A tryptophan on a helix of the target, a DUF479 domain-containing protein from Flavobacteriales, offers its broad indole ring to any binder that approaches this largely helical site. The binder considered here has 63 residues, arranged as three strands and a helix. Every structure and outcome below is computed, and no effect on binding has been measured.

The target sequence, possibly one domain of the protein, is: MNYLGHLYFSDDNHALMLANLFGDFVKGKDLSAYHPSIQHGITLHRSIDKYIDSHPEVLRLLKILYPHLPKVSGIAVDLFFDHLLAKNWEQHHPQQLLDFLDLFYRSIDSNISGYTPEFQAMIQQLVRVNWISYYPRLDGLEKALHGVSSKISFPNELKNGIAVFNAYETEIISVFERFMTDARQHFNVSYSK

The starting binder sequence is: MKTYDIFGFYYQGKFLDVDAYEVETDLSLSEVEEIAEKVAEKEAKRRATRKPVKYFVWVFERE

In silico complex, binder last:
């Protein structure tokens, strides 16, 4: 999962959401320099990435997609799933997507102290720009695929990912729904109402 | 006349910055994307002091 998936699995806890996103900025096994609440978010971040990367239905999907997206099918699936989560947000969370994001953003000033300057700068831009709000759109998925393709240091087919999404959409949606059902149970996520 | 929302993302290993702006124009999406790519490329070169800065753009036609 990408930004939105990590926010989704943070139990509507705004401090945990922030610590989860910080996981992308943290290397290595030793987390003792961080406050225990931040350690919890980093551990959750890594657990989510491990769970999706090892999920039986996701592995089956990756095998199907690999001929079209060699070496980057996992990255593509992460983006496909954030798109589907955003597009179908009302099926997964009682708040509207934009309200969910706004509540998180409003909480940041009270939670952001103690994080690295690099992370604080990224979060300030996320709040200002709100690029996650484009995730529900198909052209948002296309742009996200192109953006990640540009960041990767090796030649890759991620810019072709939108054509792959369209060609395998039914199978991708099917795996997404099975994954989300299992992941909600595994991570004890229940957003009633 | 169309309005486009434009984002330039910049990375130097990790996230560096994002520029967000809008343009009102009669140009097509592909024409605006080409211009936005050139703007972002120039900005990435300006920011590249010791290491290269990678970039990408998002361009969305606003409803």
């Amino acid at each position: 999962m990408n930004y939105l998936g990590h926010l989704y699995f943070s139990d509507d806890n705004h401090a945990l959401m922030l610590a989860n996103l910080f996981g992308d900025f943290v290397k290595g096994k030793d987390l003792s320099a961080y406050h225990p609440s931040i350690q919890h978010g980093i551990t959750l971040h890594r657990s989510i990435d491990k769970y999706i990367d090892s999920h039986p239905e996701v592995l089956r999907l990756l095998k199907i997609l690999y001929p079209h997206l060699p070496k980057v099918s996992g990255i593509a699936v992460d983006l496909f799933f954030d798109h589907l989560l955003a597009k179908n947000w009302e099926q997964h969370h009682p708040q509207q997507l934009l309200d969910f994001l706004d509540l998180f953003y409003r909480s940041i000033d009270s939670n952001i102290s103690g994080y690295t300057p690099e992370f604080q700068a990224m979060i300030q831009q996320l709040v200002r720009v709100n690029w996650i709000s484009y995730y529900p759109r198909l052209d948002g998925l296309e742009k996200a695929l192109h953006g990640v393709s540009s960041k990767i240091s090796f030649p890759n087919e991620l810019k072709n990912g939108i054509a792959v999404f369209n060609a395998y959409e039914t199978e991708i949606i099917s795996v997404f729904e099975r994954f989300m059902t299992d992941a909600r149970q595994h991570f004890n996520v229940s957003y009633s109402k | 006349m169309k309005t486009y929302d434009i984002f330039g993302f910049y990375y130097q290993g990790k996230f560096l910055d994002v520029d967000a702006y809008e343009v009102e124009t009669d140009l097509s999406l592909s024409e605006v994307e080409e211009i936005a790519e050139k703007v972002a490329e120039k900005e990435a070169k300006r920011r590249a002091t010791r290491k290269p800065v990678k970039y990408f753009v998002w361009v969305f036609e606003r409803e």

The tryptophan is the target's Trp131, and at the start it meets the binder's Phe9, Phe15 and Trp58. Residues numbered above 100 always belong to the target, and lower numbers belong to the binder unless stated otherwise. Each round mutates the best design so far, called the reference, and is compared with it. The starting design is the first reference.

The first round makes Phe60Leu, and the variant ranks worse. On the third strand, Phe60 lies against Tyr134, Asp139, Gly140 and Lys143; leucine keeps these neighbours except Gly140. A flat ring probably covers the exposed backbone of a glycine better than a branched chain can. Lys54 also releases Lys151, and new hydrogen bonds from Asp5 to Tyr134 and from the Glu61 backbone to Arg137 do not compensate.

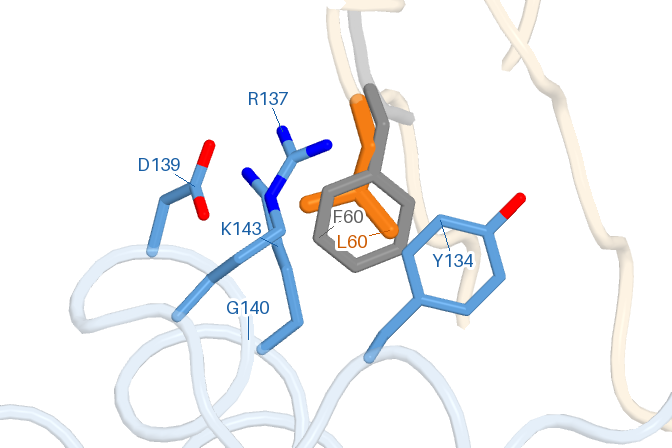
Phe60Leu beside Tyr134, Arg137, Asp139, Gly140 and Lys143, with the old side chain in gray, the new one in orange and target residues in blue. The close-ups each come from a single predicted structure, whose polar contacts are dashed; only those that persist from model to model count as bonds in the text.

Phe7Glu and Glu33Gln together rank far worse, and the complex can no longer be modelled reliably. Phe7, on the first strand, had rested against Val129 and Tyr134, while Glu33, on the helix, formed a salt bridge with Lys143. One mutation brings charge to a hydrophobic patch and the other removes an ion pair, so either could be responsible.

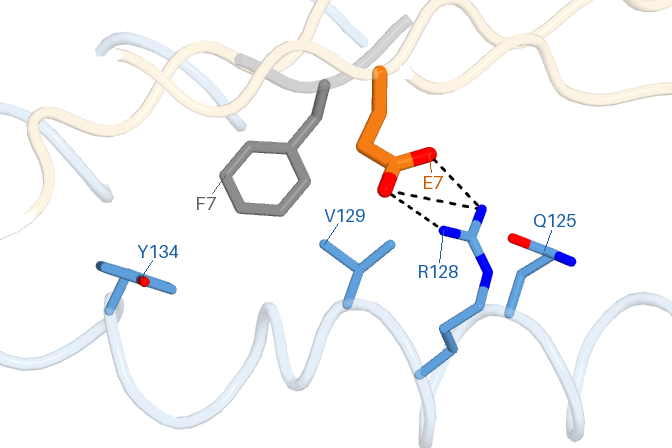
Phe7Glu with the target's Gln125, Arg128, Val129 and Tyr134.

With Trp58Ile, the design ranks far worse. Trp58, on the third strand, touches Trp131, Lys143 and Ala144 and makes a hydrogen bond to the Lys143 backbone. Isoleucine has neither the broad ring nor a side-chain donor, which plausibly explains why the prediction finds no dependable placement for this binder.

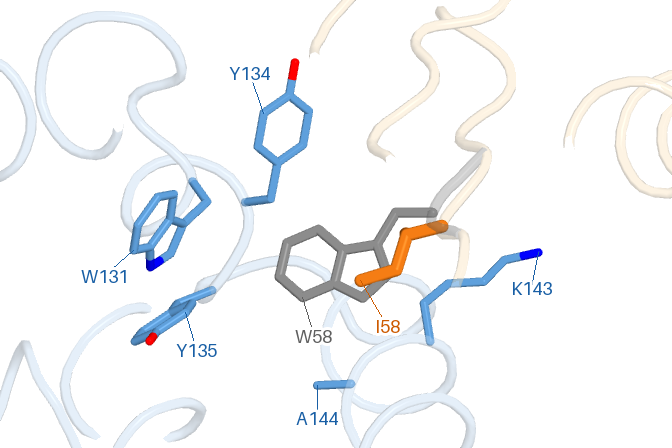
Trp58Ile with the target's Trp131, Tyr134, Tyr135, Lys143 and Ala144.

Phe15Leu, on the second strand, ranks worse. Leucine still meets Met122 and Gln125 but loses the contact that phenylalanine made with Trp131. Although Asp17 gains a hydrogen bond to Gln125, the smaller side chain seems to leave the target's indole less well covered.

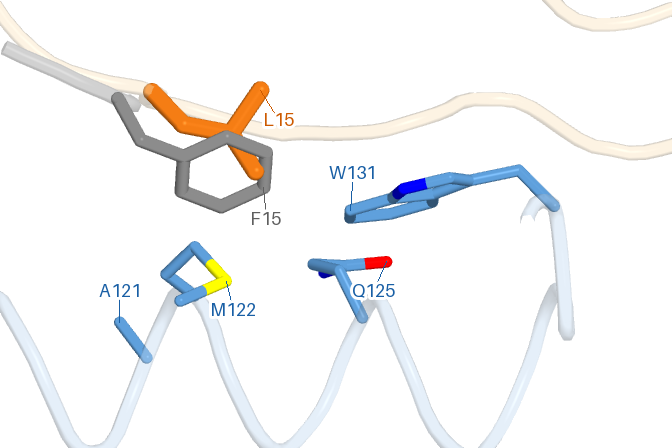
Phe15Leu with the target's Ala121, Met122, Gln125 and Trp131.

The next round combines Phe9Ala with Phe15Leu and ranks far worse, leaving the binder's position uncertain. Both rings had touched Trp131. Since Phe15Leu alone does less harm, the further loss points to Phe9 on the first strand, at least when position 15 is already smaller.

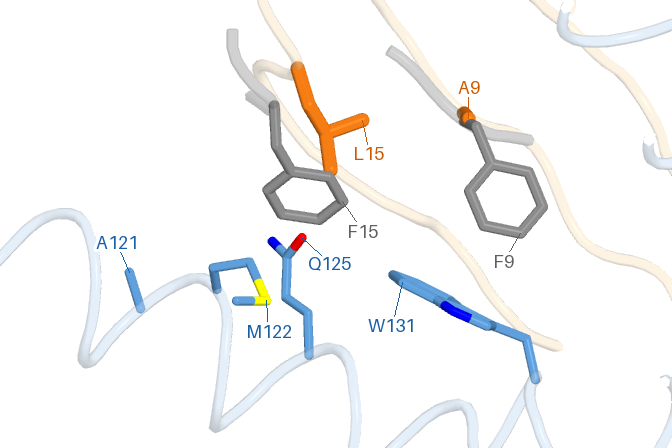
Phe15Leu and Phe9Ala with the target's Ala121, Met122, Gln125 and Trp131.

A variant carrying Phe7Trp and Phe56Glu ranks far worse, and no credible complex emerges. Tryptophan may crowd the space that Phe7 occupies beside Val129 and Tyr134. Glutamate, on the third strand, replaces a ring that lay over Gly147 and Lys151 with a charged group that is costly to bury. The two effects cannot be separated.

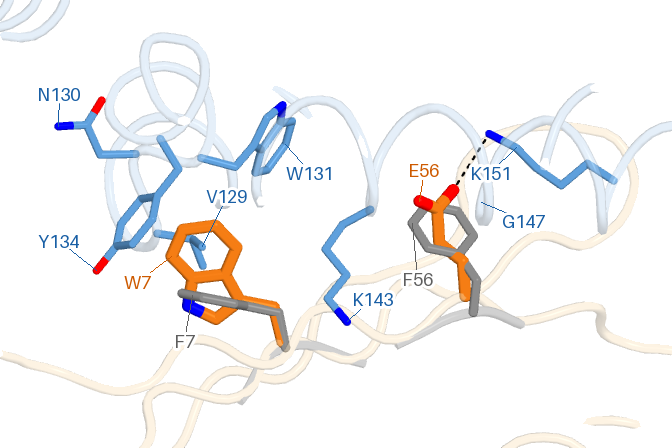
Phe56Glu and Phe7Trp with the target's Val129, Asn130, Trp131, Tyr134, Lys143, Gly147 and Lys151.

After Tyr11Asn, on the first strand, the binder ranks far worse. Tyrosine leans on Lys151, whose long hydrocarbon stem suits an aromatic ring, whereas asparagine hardly reaches it. Phe15 also slides from Met122 and Gln125 toward Pro117, Glu118 and Ala121, and Lys14 loses its salt bridge to Glu118. The lost ring may therefore steady more than its immediate neighbour.

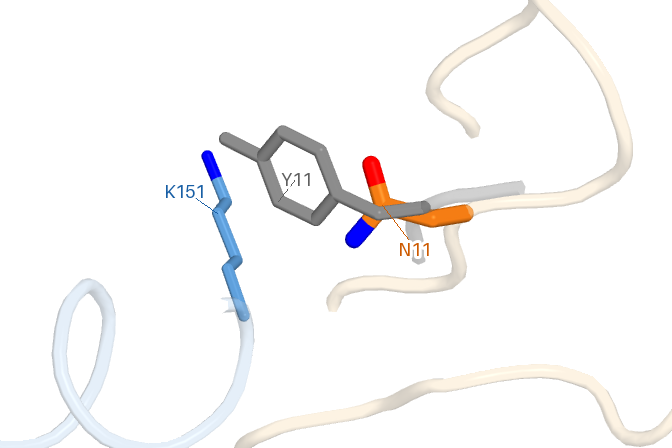
Tyr11Asn with the target's Lys151.

Leu16Met and Asp19Glu, both on the second strand, yield a design that ranks better, and it becomes the reference. Neither original residue engaged the target consistently. Met16 now reaches Met122, Gln125 and Trp131, while Glu19 only grazes Arg128. Phe15 moves over to Pro117, Glu118 and Ala121, and the Lys14 salt bridge is lost. This resembles the shift in the previous round, except that a flexible hydrophobic chain now fills the vacated place. The contacts suggest methionine as the main contributor, but neither mutation is tested alone.

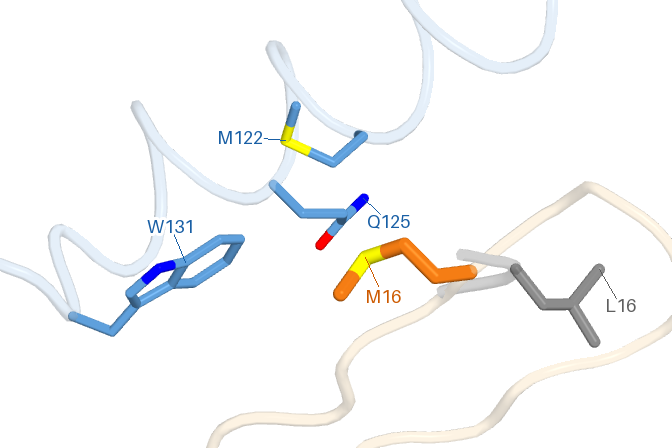
Leu16Met with the target's Met122, Gln125 and Trp131.

Against this new reference, Phe15Arg with Val18Leu ranks far worse. Leu18 preserves the contacts of valine with Gln125 and Val129 and its backbone hydrogen bond to Arg128. Arg15, however, abandons Pro117 and Ala121 and only brushes Glu118, despite their opposite charges. Lys14 also leaves Glu118 and comes near the target's like-charged Lys27. Loss of the ring is the likelier cause, though a cost from Leu18 is not excluded.

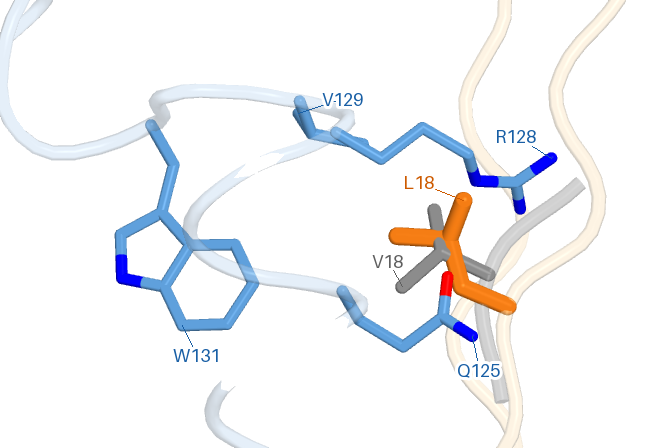
Val18Leu with the target's Gln125, Arg128, Val129 and Trp131.

Leu29Glu, on the helix, ranks worse. The leucine had no lasting contact with the target, and the glutamate gains a salt bridge to Lys143, while Phe15 loses touch with Ala121. Because Glu33 already pairs with that lysine, another acid may add too little to pay for removing a hydrophobic residue from the helix.

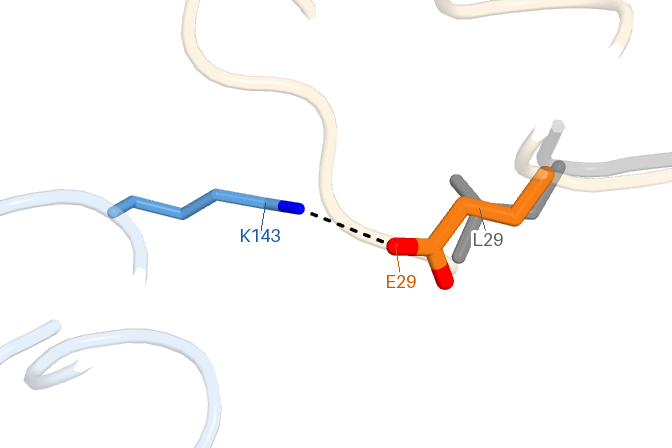
Leu29Glu with the target's Lys143.

The design with Arg62Lys, near the binder's C terminus, ranks worse. Neither residue holds a contact with the target, and the charge is unchanged. Lys54 stops resting against Lys151, but the contacts do not reveal why.

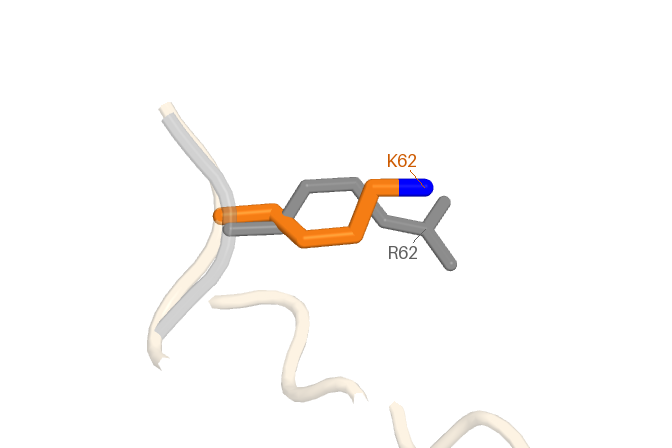
Arg62Lys, with no target residue close enough to be drawn.

When Phe56Asn is introduced, the result ranks worse. In the current reference Phe56 spans Gly147, Ser150 and Lys151, of which asparagine retains only Gly147. Trp58 gains a contact with Tyr134, yet this shallow stretch appears to prefer a wide ring to a short polar group, as the earlier glutamate variant also allows.

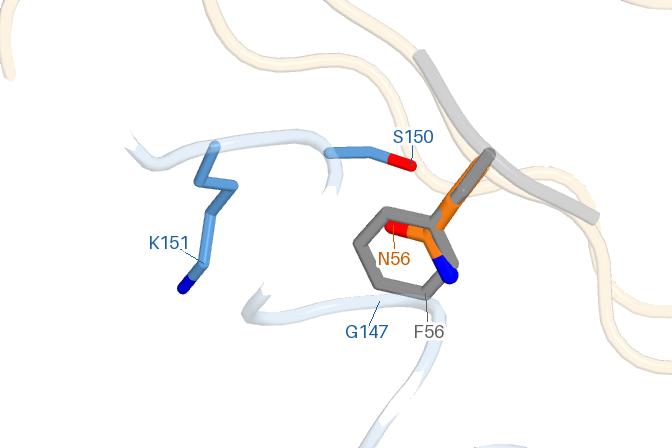
Phe56Asn with the target's Gly147, Ser150 and Lys151.

Glu63Arg ranks about level with the reference, which is retained. The terminal glutamate had no regular partner on the target, and arginine brings a positive charge near Arg137. A mobile chain end can probably accommodate that repulsion at little cost.

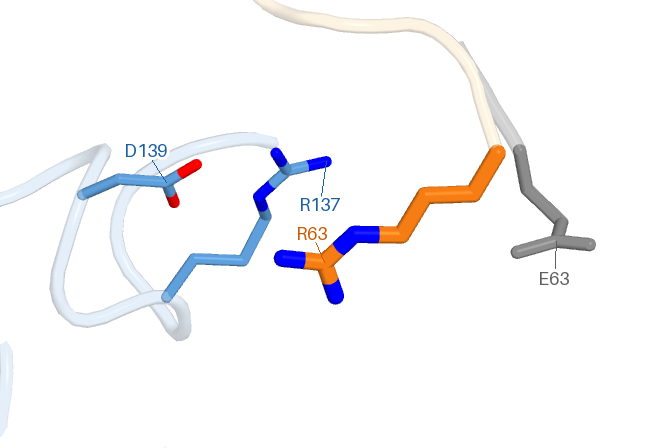
Glu63Arg with the target's Arg137 and Asp139.

Combining Leu29Glu with Glu63Arg gives a binder that ranks worse. Glu29 again pairs with Lys143, and Arg63 settles on no target residue. Lys14 picks up the target's Phe25 while Phe56 loses Ser150. Given the two single mutations, the penalty most likely comes from position 29.

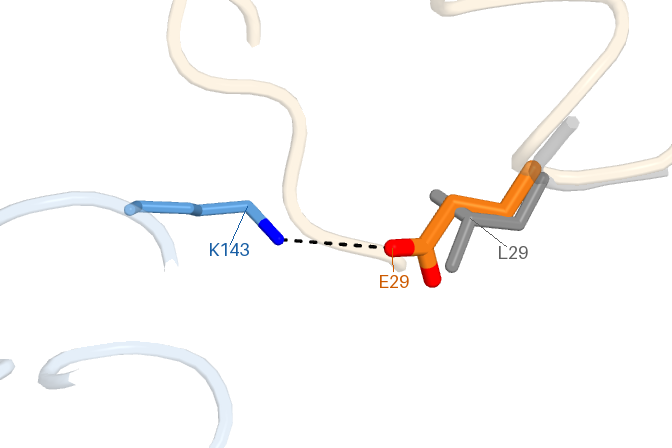
Leu29Glu with the target's Lys143.

Glu19Pro together with Arg62Glu ranks far worse, and the binder cannot be placed with any certainty. Glu19 had only skimmed Arg128 and Arg62 had no persistent target contact, so lost side-chain interactions explain little. Proline lacks an amide hydrogen and may distort the strand beside Val18, whose backbone bonds to Arg128. The charge reversal at position 62 could also contribute.

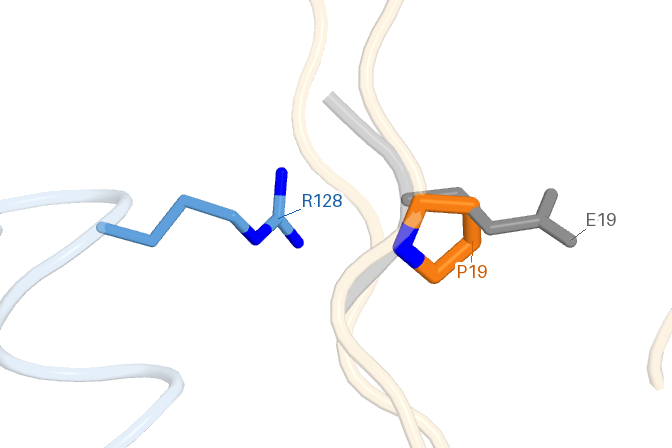
Glu19Pro with the target's Arg128, the variant being laid onto the pose of the earlier design.

Val39Ile leaves the ranking essentially unchanged and is not carried forward. This helix position stays clear of the target with either residue, and the extra carbon appears to be tolerated.

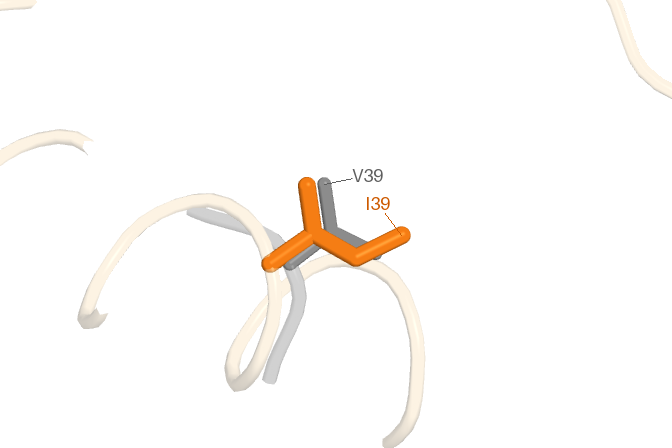
Val39Ile, with no target residue close enough to be drawn.

Lys14Arg paired with Arg62Lys ranks worse. In the loop between the first two strands, arginine lies against Glu118 as lysine did, and position 62 remains out of contact. Phe15 loses Ala121, and Lys54 again stops resting against Lys151. Arg62Lys ranks worse by itself, so no penalty can be assigned to Arg14.

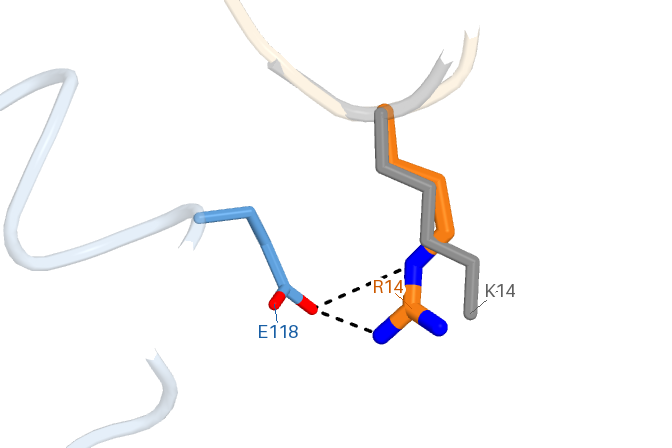
Lys14Arg with the target's Glu118.

With Ala40Phe, on the helix, the binder ranks better and replaces the reference. Neither alanine nor phenylalanine maintains a contact with the target, yet Phe60 now reaches Arg137 and the Glu61 backbone forms a hydrogen bond to it. The larger side chain may fill space within the binder and adjust the third strand. That remains an inference, and the hydrogen bond alone is no guarantee, since it also appears with Phe60Leu.

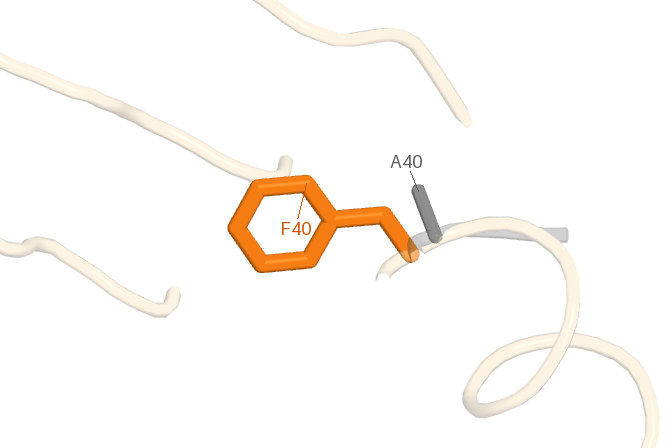
Ala40Phe, with no target residue close enough to be drawn.

This design is the best overall. It carries Leu16Met, Asp19Glu and Ala40Phe, ranks better than the start, and has a confidently predicted interface.

Its sequence is: MKTYDIFGFYYQGKFMDVEAYEVETDLSLSEVEEIAEKVFEKEAKRRATRKPVKYFVWVFERE

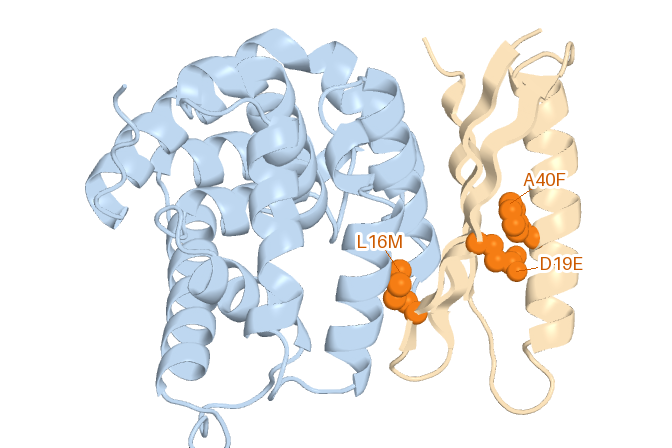
The whole final complex, with the target in pale blue, the binder in pale orange and the side chains that differ from the start as orange spheres.

For this target, the predictions favor a sheet that presents large aromatic and hydrophobic side chains. Around Trp131 they favor Phe9, a flexible Met16 and Trp58, whose indole can both cover surface and bond to the Lys143 backbone. Rings are also preferred at position 11 against Lys151, at 56 over Gly147 and Ser150, at 60 over Gly140, and at 15 beside Pro117 and Ala121. Phe7, Val18 and the Glu33 salt bridge complete the modelled interface, although their contributions are not isolated. Behind it, the predictions favor phenylalanine over alanine at position 40, and retention of Leu29 and Arg62.

The predictions disfavor replacing the interface rings with smaller or polar residues, and variants that place charge at positions 7, 15 or 56, or proline at 19, all rank far worse, though each carries a second mutation. An added salt bridge to Lys143 brings no predicted benefit when it costs Leu29, so broad, close-fitting coverage appears to be the more dependable route to stronger predicted binding.